The site on this bacterial SMI1/KNR4 family protein poses a mixed chemical problem: an acidic loop and helical glutamates lie alongside arginines and a set of hydrophobic and aromatic side chains. A nanobody has to cover the greasy parts without burying charges or backbone polar groups that then find no partner.

Target sequence: MEQLLTKTEMPEWFSYPREFLRIVEQNLLNFDPWIILEGERLRVRFGGLKKRYPNRNIIPFACREDNDDVACWDKNSRHQVIIIHDFASEGYEYVGKFDSFWDWLRTALEATIEYNE

Starting nanobody: EVQLVESGGGLVQPGGSLTLSCAASGFTVSTYYMAWYRQAPGKKRELVAGIKIDGSTGYMDSVKGRFTISRDNAKNSVYLQMNSLRAEDTAVYYCATYIKRRRGSFTVYILLWGQGTLVTVSS

In silico complex, binder last:
Amino acid sequence: MEQLLTKTEMPEWFSYPREFLRIVEQNLLNFDPWIILEGERLRVRFGGLKKRYPNRNIIPFACREDNDDVACWDKNSRHQVIIIHDFASEGYEYVGKFDSFWDWLRTALEATIEYNE
Amino acid sequence: EVQLVESGGGLVQPGGSLTLSCAASGFTVSTYYMAWYRQAPGKKRELVAGIKIDGSTGYMDSVKGRFTISRDNAKNSVYLQMNSLRAEDTAVYYCATYIKRRRGSFTVYILLWGQGTLVTVSS
């Protein structure tokens, strides 16, 4: 099982951002309560999101361990990260967005710090 | 100084009703997406309902038609009306939002929870 989605598994519009690949290469995968999705968990979540939100073009890359929230890249905002309340009714799953992967990562790190205080 | 305080939980029979309240301080609820989550023993916290800034609402499928989220801007509060309660609705219910915080030149969004309020539906 590949760690990330392969070219045949991902849609043609998507390629992993270089900054994300560097984080994965450095084995920085756990930002409790956020965790980077990999392997089977990534594929199960990707498949589930496609079924639950068929009108969205999103690729999940991280999830929270304390709830069902998922961080995703969005075709319509390619440099941005969006947060999805997974299992919400279609049309009500959108939480908000970050202007970049780095902005999401800053939030994930801040959450890690606050969760452990 | 931001805070969320949930209340209104209790013991209720199946088919019964409860209203949960979430009082916010330190920020204005009408300028945030506000949500209710719940956590049953041994499970993750799951989204129950949300209310967007524009007032539109959304629900998880298992509570749709039974639960109603609402907001009272004058009281800076959010509510969850729970009807036709079932045993599987037993959980600690949390009010939550991704609160904005500034860190120098950038903004982060921290998931803020209240303390939770226990709802028990007897089987």

All structures, and the direction of every change in binding, are computational predictions that no measurement has confirmed. Each mutant is made from, and compared with, the best design so far, called the template. Numbering is sequential along each chain, with no antibody scheme, and residues belong to the nanobody unless marked as the target's.

## Mutant 1: Y98G

Y98G, in CDR3, is predicted to bind worse. The tyrosine hydrogen-bonds to target D69 and rests against target I83 and V95, serving polar and hydrophobic neighbours at once. Glycine can do neither, which probably explains the loss, although the mutant cannot be placed reliably on the target.

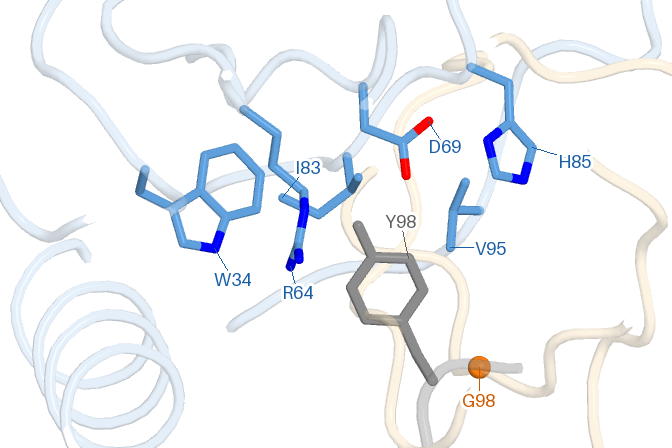
Y98G overlaid on the template's pose near target D69, I83 and V95, with the old side chain gray, the new one orange and target residues blue. In every panel, a dashed line is a polar contact in that particular model; the discussion ignores those that don't recur across predictions.

## Mutant 2: G58Y, R103G, L111M

Computed binding goes down with G58Y in CDR2 plus R103G and L111M in CDR3. In the template, G58 grazes target Y92, R103 forms salt bridges with target E110 and E114, and L111 lies against target R64. Losing the salt bridges is a plausible cost, but the new pose is uncertain and the mutations cannot be separated.

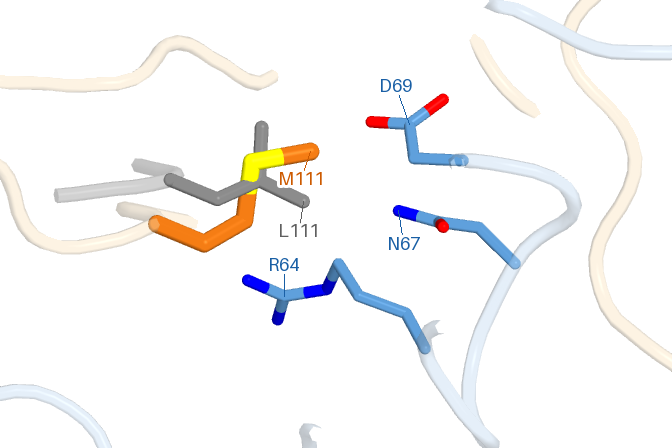
L111M beside target R64, N67 and D69.

## Mutant 3: L111D

L111D alone is expected to reduce affinity. An aspartate near target R64 looks like a salt bridge on paper, but no dependable pose emerges. Leucine may be covering the hydrocarbon portion of that arginine, and nearby target D69 could repel a new carboxylate.

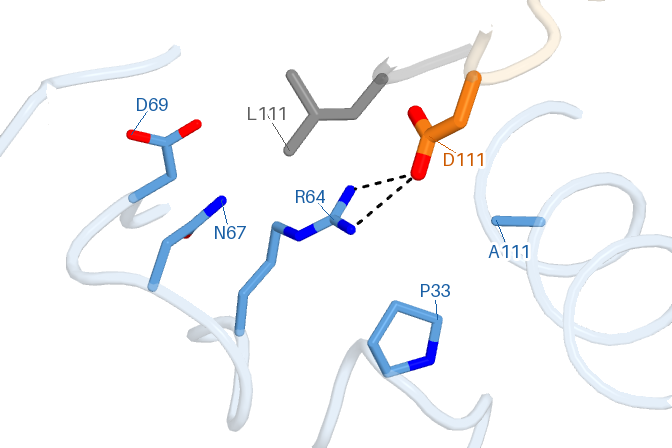
L111D with target R64, N67 and D69 around it.

## Mutant 4: S56I, Y59W

The CDR2 pair S56I and Y59W is superior by the score and becomes the template. S56 has no stable contact, whereas I56 just reaches target Y92. W59 keeps the hydrogen bonds that Y59 makes through its backbone to target S89. Extra hydrophobic surface may help, but such small contact changes do not clearly explain the gain.

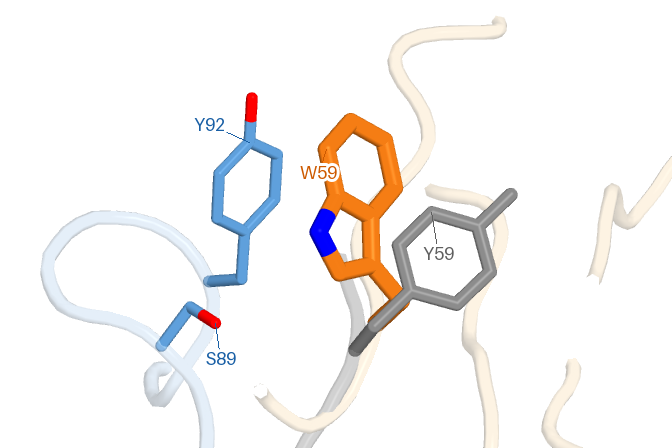
Y59W next to target S89 and Y92.

## Mutant 5: T57V, R101Q, L111G

Combining T57V in CDR2 with R101Q and L111G in CDR3 sends computed binding sharply down. T57 only brushes target Y92, but R101 pairs with target E114 and L111 contacts target R64. Removing both the charge and the leucine side chain probably weakens the hold of CDR3, though there is no trustworthy pose to check.

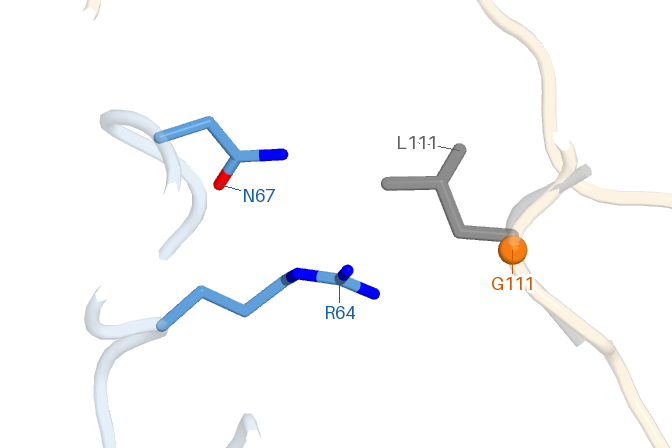
L111G near target R64 and N67.

## Mutant 6: V108Y, I110V

V108Y with I110V is inferior by the score. Both CDR3 positions face a target helix, V108 against its R106, T107 and E110, and I110 against its E110, A111 and E114. Tyrosine may be too large for the first spot, or valine may fill the second less well. The unresolved pose leaves this open.

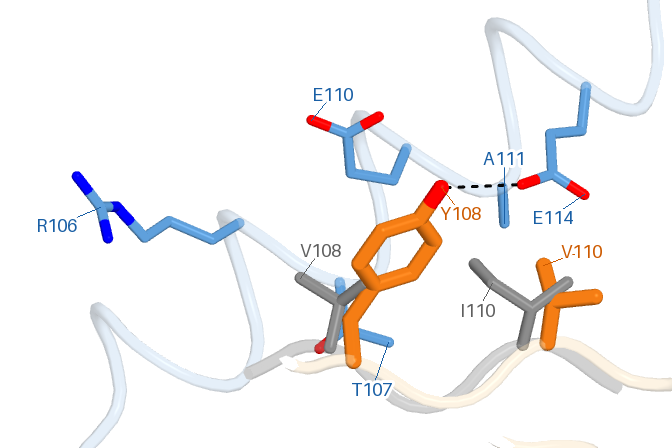
V108Y and I110V along target R106, T107, E110, A111 and E114.

## Mutant 7: Y98L, R101Y, R103Y

The mutant carrying Y98L, R101Y and R103Y is predicted to bind far worse. Leucine cannot make the hydrogen bond to target D69, and tyrosines cannot replace the salt bridges to target E110 and E114. No convincing complex results, perhaps because these acidic groups all lose their partners together.

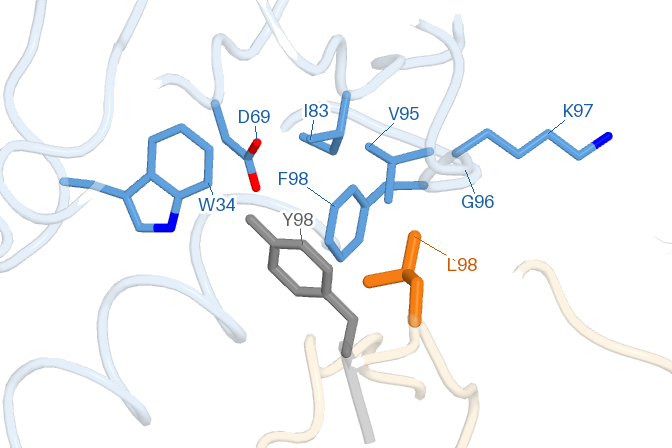
Y98L among target D69, I83 and V95.

## Mutant 8: Y33D

Y33D, in CDR1, is expected to enhance affinity greatly and is carried forward. Y33 touches and hydrogen-bonds to target H85, while D33 merely skims target V95. Elsewhere, framework L47 and CDR2 K52 settle against target Y92, and K52 hydrogen-bonds to its backbone. Y37 stops packing against target H85, Y98 leaves target I83, and D61 loses a hydrogen bond to target S89.

Since aspartate does so little directly, the benefit is probably indirect. Removing the ring may let the target loop bearing Y92 fit more closely against the nanobody.

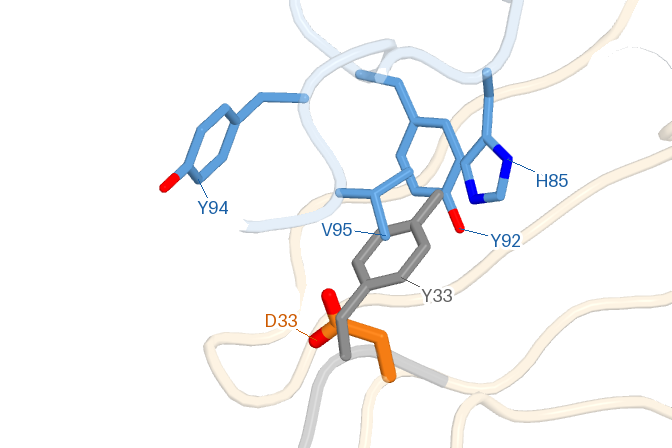
Y33D with target H85, Y92, Y94 and V95.

## Mutant 9: L111G

On its own, L111G is far inferior by the score. Glycine has no side chain to lay against target R64, and the binding mode becomes uncertain. Together with L111D, this suggests that hydrophobic bulk matters here even though the partner is charged.

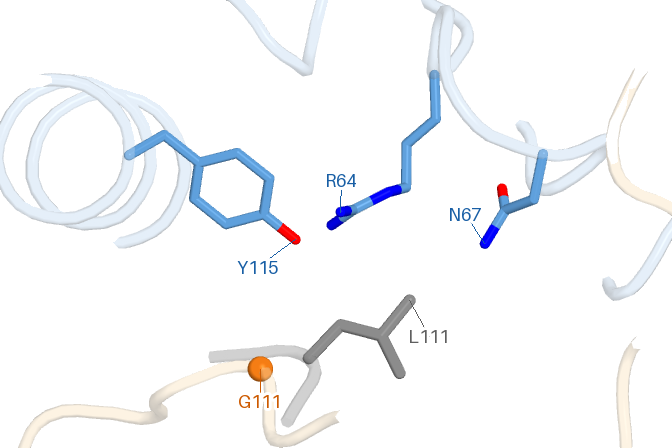
L111G superimposed on the template's pose, near target R64, N67 and Y115.

## Mutant 10: G50W, F106W

Computed binding falls steeply with G50W in CDR2 and F106W in CDR3. G50 sits at the edge of target Y92, and F106 leans on target R106. A tryptophan at 50 could crowd the Y92 loop of the target, but without a reliable structure the larger ring at 106 is also a suspect.

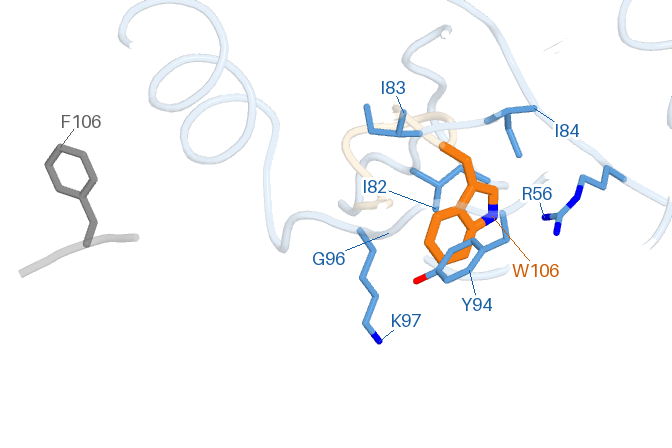
F106W overlaid on the template's pose, with target residues including I83, Y94 and K97.

## Mutant 11: Y98F, V108K, I110L

Y98F, V108K and I110L together are expected to reduce affinity severely. Phenylalanine lacks the hydroxyl that bonds to target D69, lysine brings a charge to a packed position beside target R106, and leucine changes the branching against the target helix. Any of these could contribute, and the pose is too uncertain to tell.

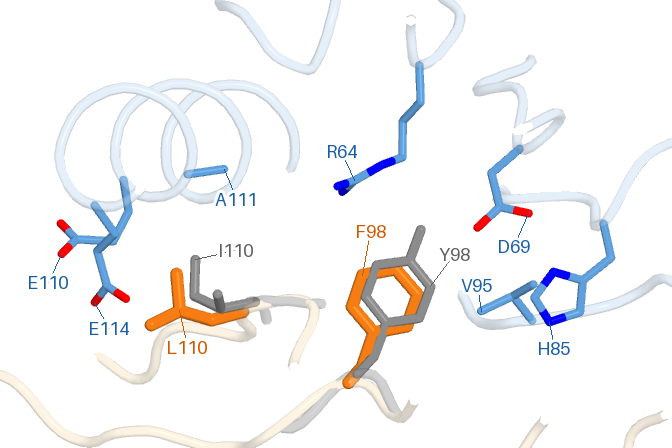
Y98F and I110L laid over the template's pose, with target D69, V95, E110 and E114.

## Mutant 12: W59Y, R103G, I110V

With W59Y, R103G and I110V, the nanobody is predicted to bind much worse. In the template, W59 now packs against target S89 as well as bonding to it. The mutations shrink that ring, remove the salt bridges to target E110 and E114, and trim a helix contact. The costs may add up, though no firm pose shows how.

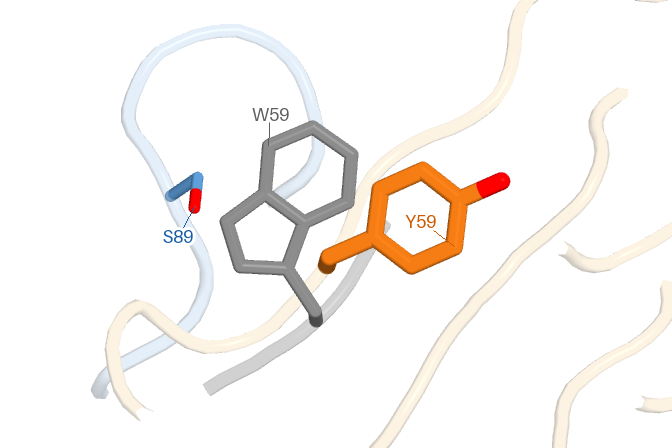
W59Y beside target S89.

## Mutant 13: F106Y, T107Y, Y109L

Computed binding goes up with the CDR3 mutations F106Y, T107Y and Y109L, so all three join the template. Y106 stays against target R106, and L109 preserves both the contact with target F98 and the backbone hydrogen bond to target T107.

The visible gain is at nanobody position 107. Threonine hardly reaches the target, whereas tyrosine lies on target F98 and hydrogen-bonds to the backbone of target K97. That may outweigh the packing R103 loses on target E110, but no mutant tests T107Y alone.

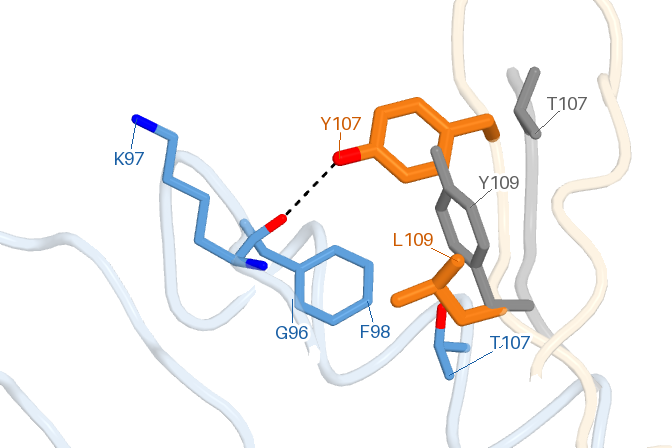
Y109L and T107Y around target K97, F98 and T107.

## Mutant 14: W59Y, Y106F

The reversions W59Y and Y106F are together inferior by the score. F106 still meets target R106, but Y59 loses the packing and the backbone-to-backbone bond with target S89, keeping only its other hydrogen bond there. K52 also lets go of the target Y92 backbone. This hints that tryptophan seats CDR2 better, without excluding a role for the Y106 hydroxyl.

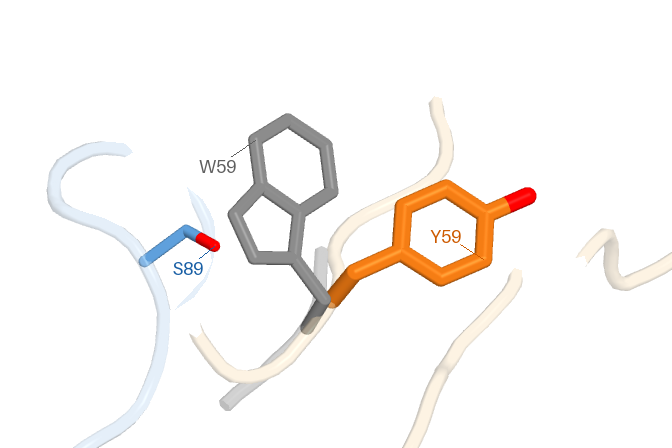
The W59Y reversion at target S89.

## Mutant 15: D33Y, I56S

Reverting with D33Y and I56S is expected to reduce affinity greatly. Position 56 grazes target Y92 either way. Y33 returns to target H85 and bonds to the backbone of target Y92, while K52 trades its backbone partners, target Y92 and Y94, for target G91. L47 also leaves target Y92. This largely mirrors mutant 8, suggesting that the tyrosine makes its contacts at its neighbours' expense.

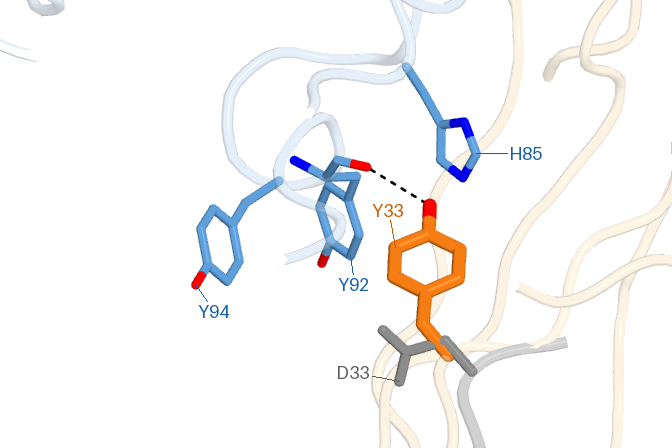
D33Y among target H85, Y92 and Y94.

## Mutant 16: I110S

I110S leaves computed binding about unchanged, and the template keeps isoleucine. Serine exchanges packing on target E110 for a hydrogen bond to target E114, while Y37 loses its bond to target D69 and L111 its contact with target R64. Gains and losses apparently balance, so position 110 need not be hydrophobic.

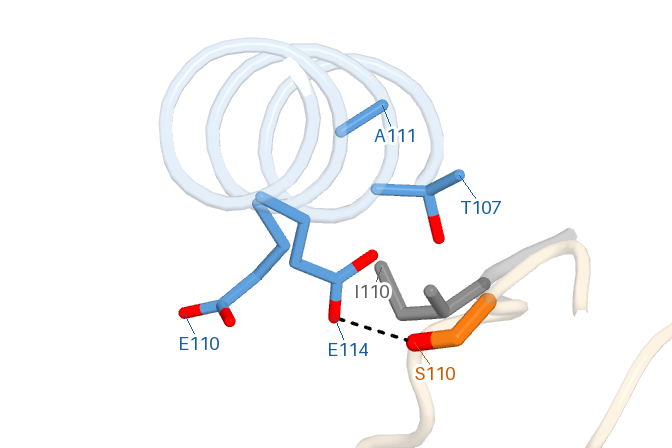
I110S facing target E110, A111 and E114.

## Mutant 17: Y107F, L111Y

Y107F plus L111Y is predicted to bind worse. F107 still covers target F98 and picks up target G96 and T107, but loses the bond to the target K97 backbone. Y111 remains on target R64. Although CDR3 gains other contacts, framework Y37 loses target N67, D69 and H85. Either the missing hydroxyl or the added bulk at 111 could be responsible.

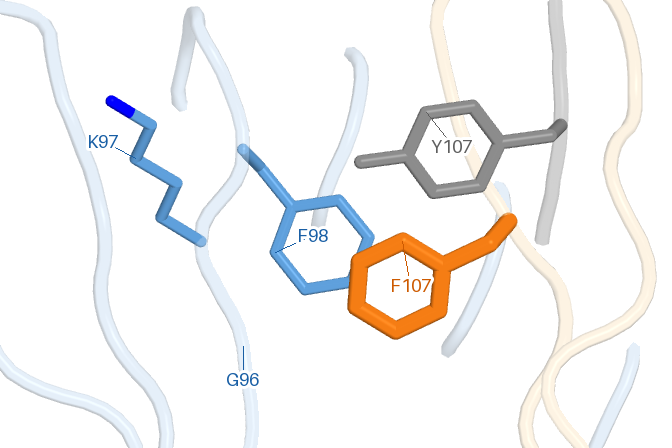
Y107F alongside target G96, K97 and F98.

## Mutant 18: Y98K

Computed binding drops a long way with Y98K. Lysine could in principle pair with target D69, yet it finds no lasting contact, whereas tyrosine bonds to that aspartate and touches target V95. The nanobody shifts, with M60 and D61 reaching target A88 and F87 and Y37 losing its partners. A rigid ring with a polar tip seems to suit this spot better than a flexible cation.

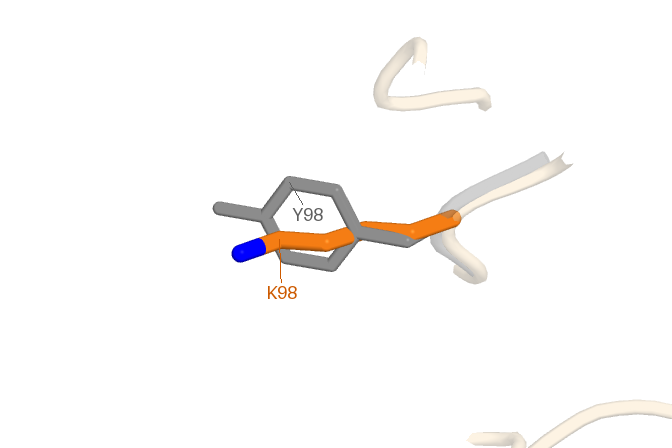
Y98K with the template laid onto the new pose and no target residue close enough to draw.

## Mutant 19: K52L, I56Q

K52L with I56Q is inferior by the score. Q56, like isoleucine, only brushes target Y92. L52 still touches that ring but cannot make lysine's hydrogen bonds to the backbone of target Y92 and Y94. T57 gains a bond to target Y92, yet L47 loses its packing there, as does W59 on target S89. The missing amine is the likelier cause, though it is not isolated.

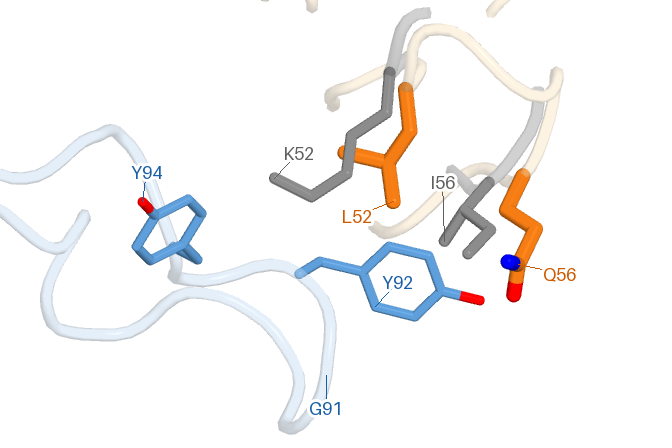
K52L and I56Q near target G91, Y92 and Y94.

## The resulting design

The best design is mutant 13, which carries Y33D, S56I, Y59W, F106Y, T107Y and Y109L. It is predicted to bind far better than the starting nanobody, and its interface is modelled with confidence.

Final nanobody: EVQLVESGGGLVQPGGSLTLSCAASGFTVSTYDMAWYRQAPGKKRELVAGIKIDGITGWMDSVKGRFTISRDNAKNSVYLQMNSLRAEDTAVYYCATYIKRRRGSYYVLILLWGQGTLVTVSS

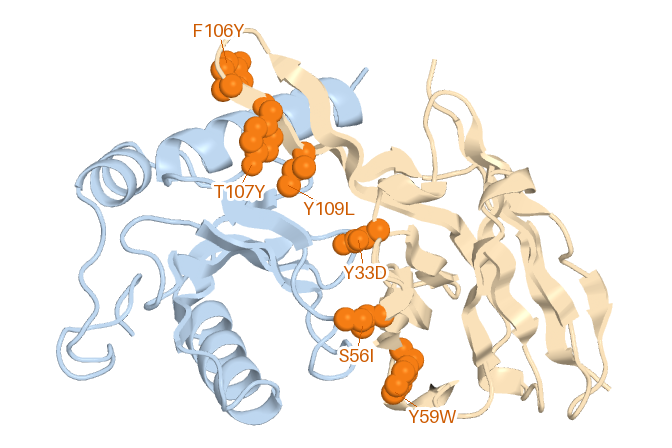
The whole final complex, with the target pale blue, the nanobody pale orange and the side chains that differ from the start as orange spheres.

For this target, the predictions most clearly favor tyrosine at 98, spanning target D69 and V95, leucine at 111 against target R64, and aspartate over tyrosine at 33. With less direct support, they favor a hydrogen-bonding lysine at 52 for the backbone of target Y92 and Y94, tryptophan at 59 beside target S89, and tyrosine at 107 for target K97 and F98.

Along the target helix, the favored design offers arginines at 101 and 103 to the glutamates, with an aromatic ring at 106 and compact hydrophobic residues at 108 and 109. Position 110 accepts isoleucine or serine. The framework also carries part of the modelled interface: Y37, K44 and R45 engage the target's acidic loop region, and L47 covers target H85, A88 and Y92.

The predictions argue against glycine at 98 or 111, and against replacing either with a charge just because an opposite charge is nearby. They also disfavor combinations that strip the CDR3 arginines, and suggest avoiding large rings at 33 and possibly 50, where the target's Y92 loop appears to need room.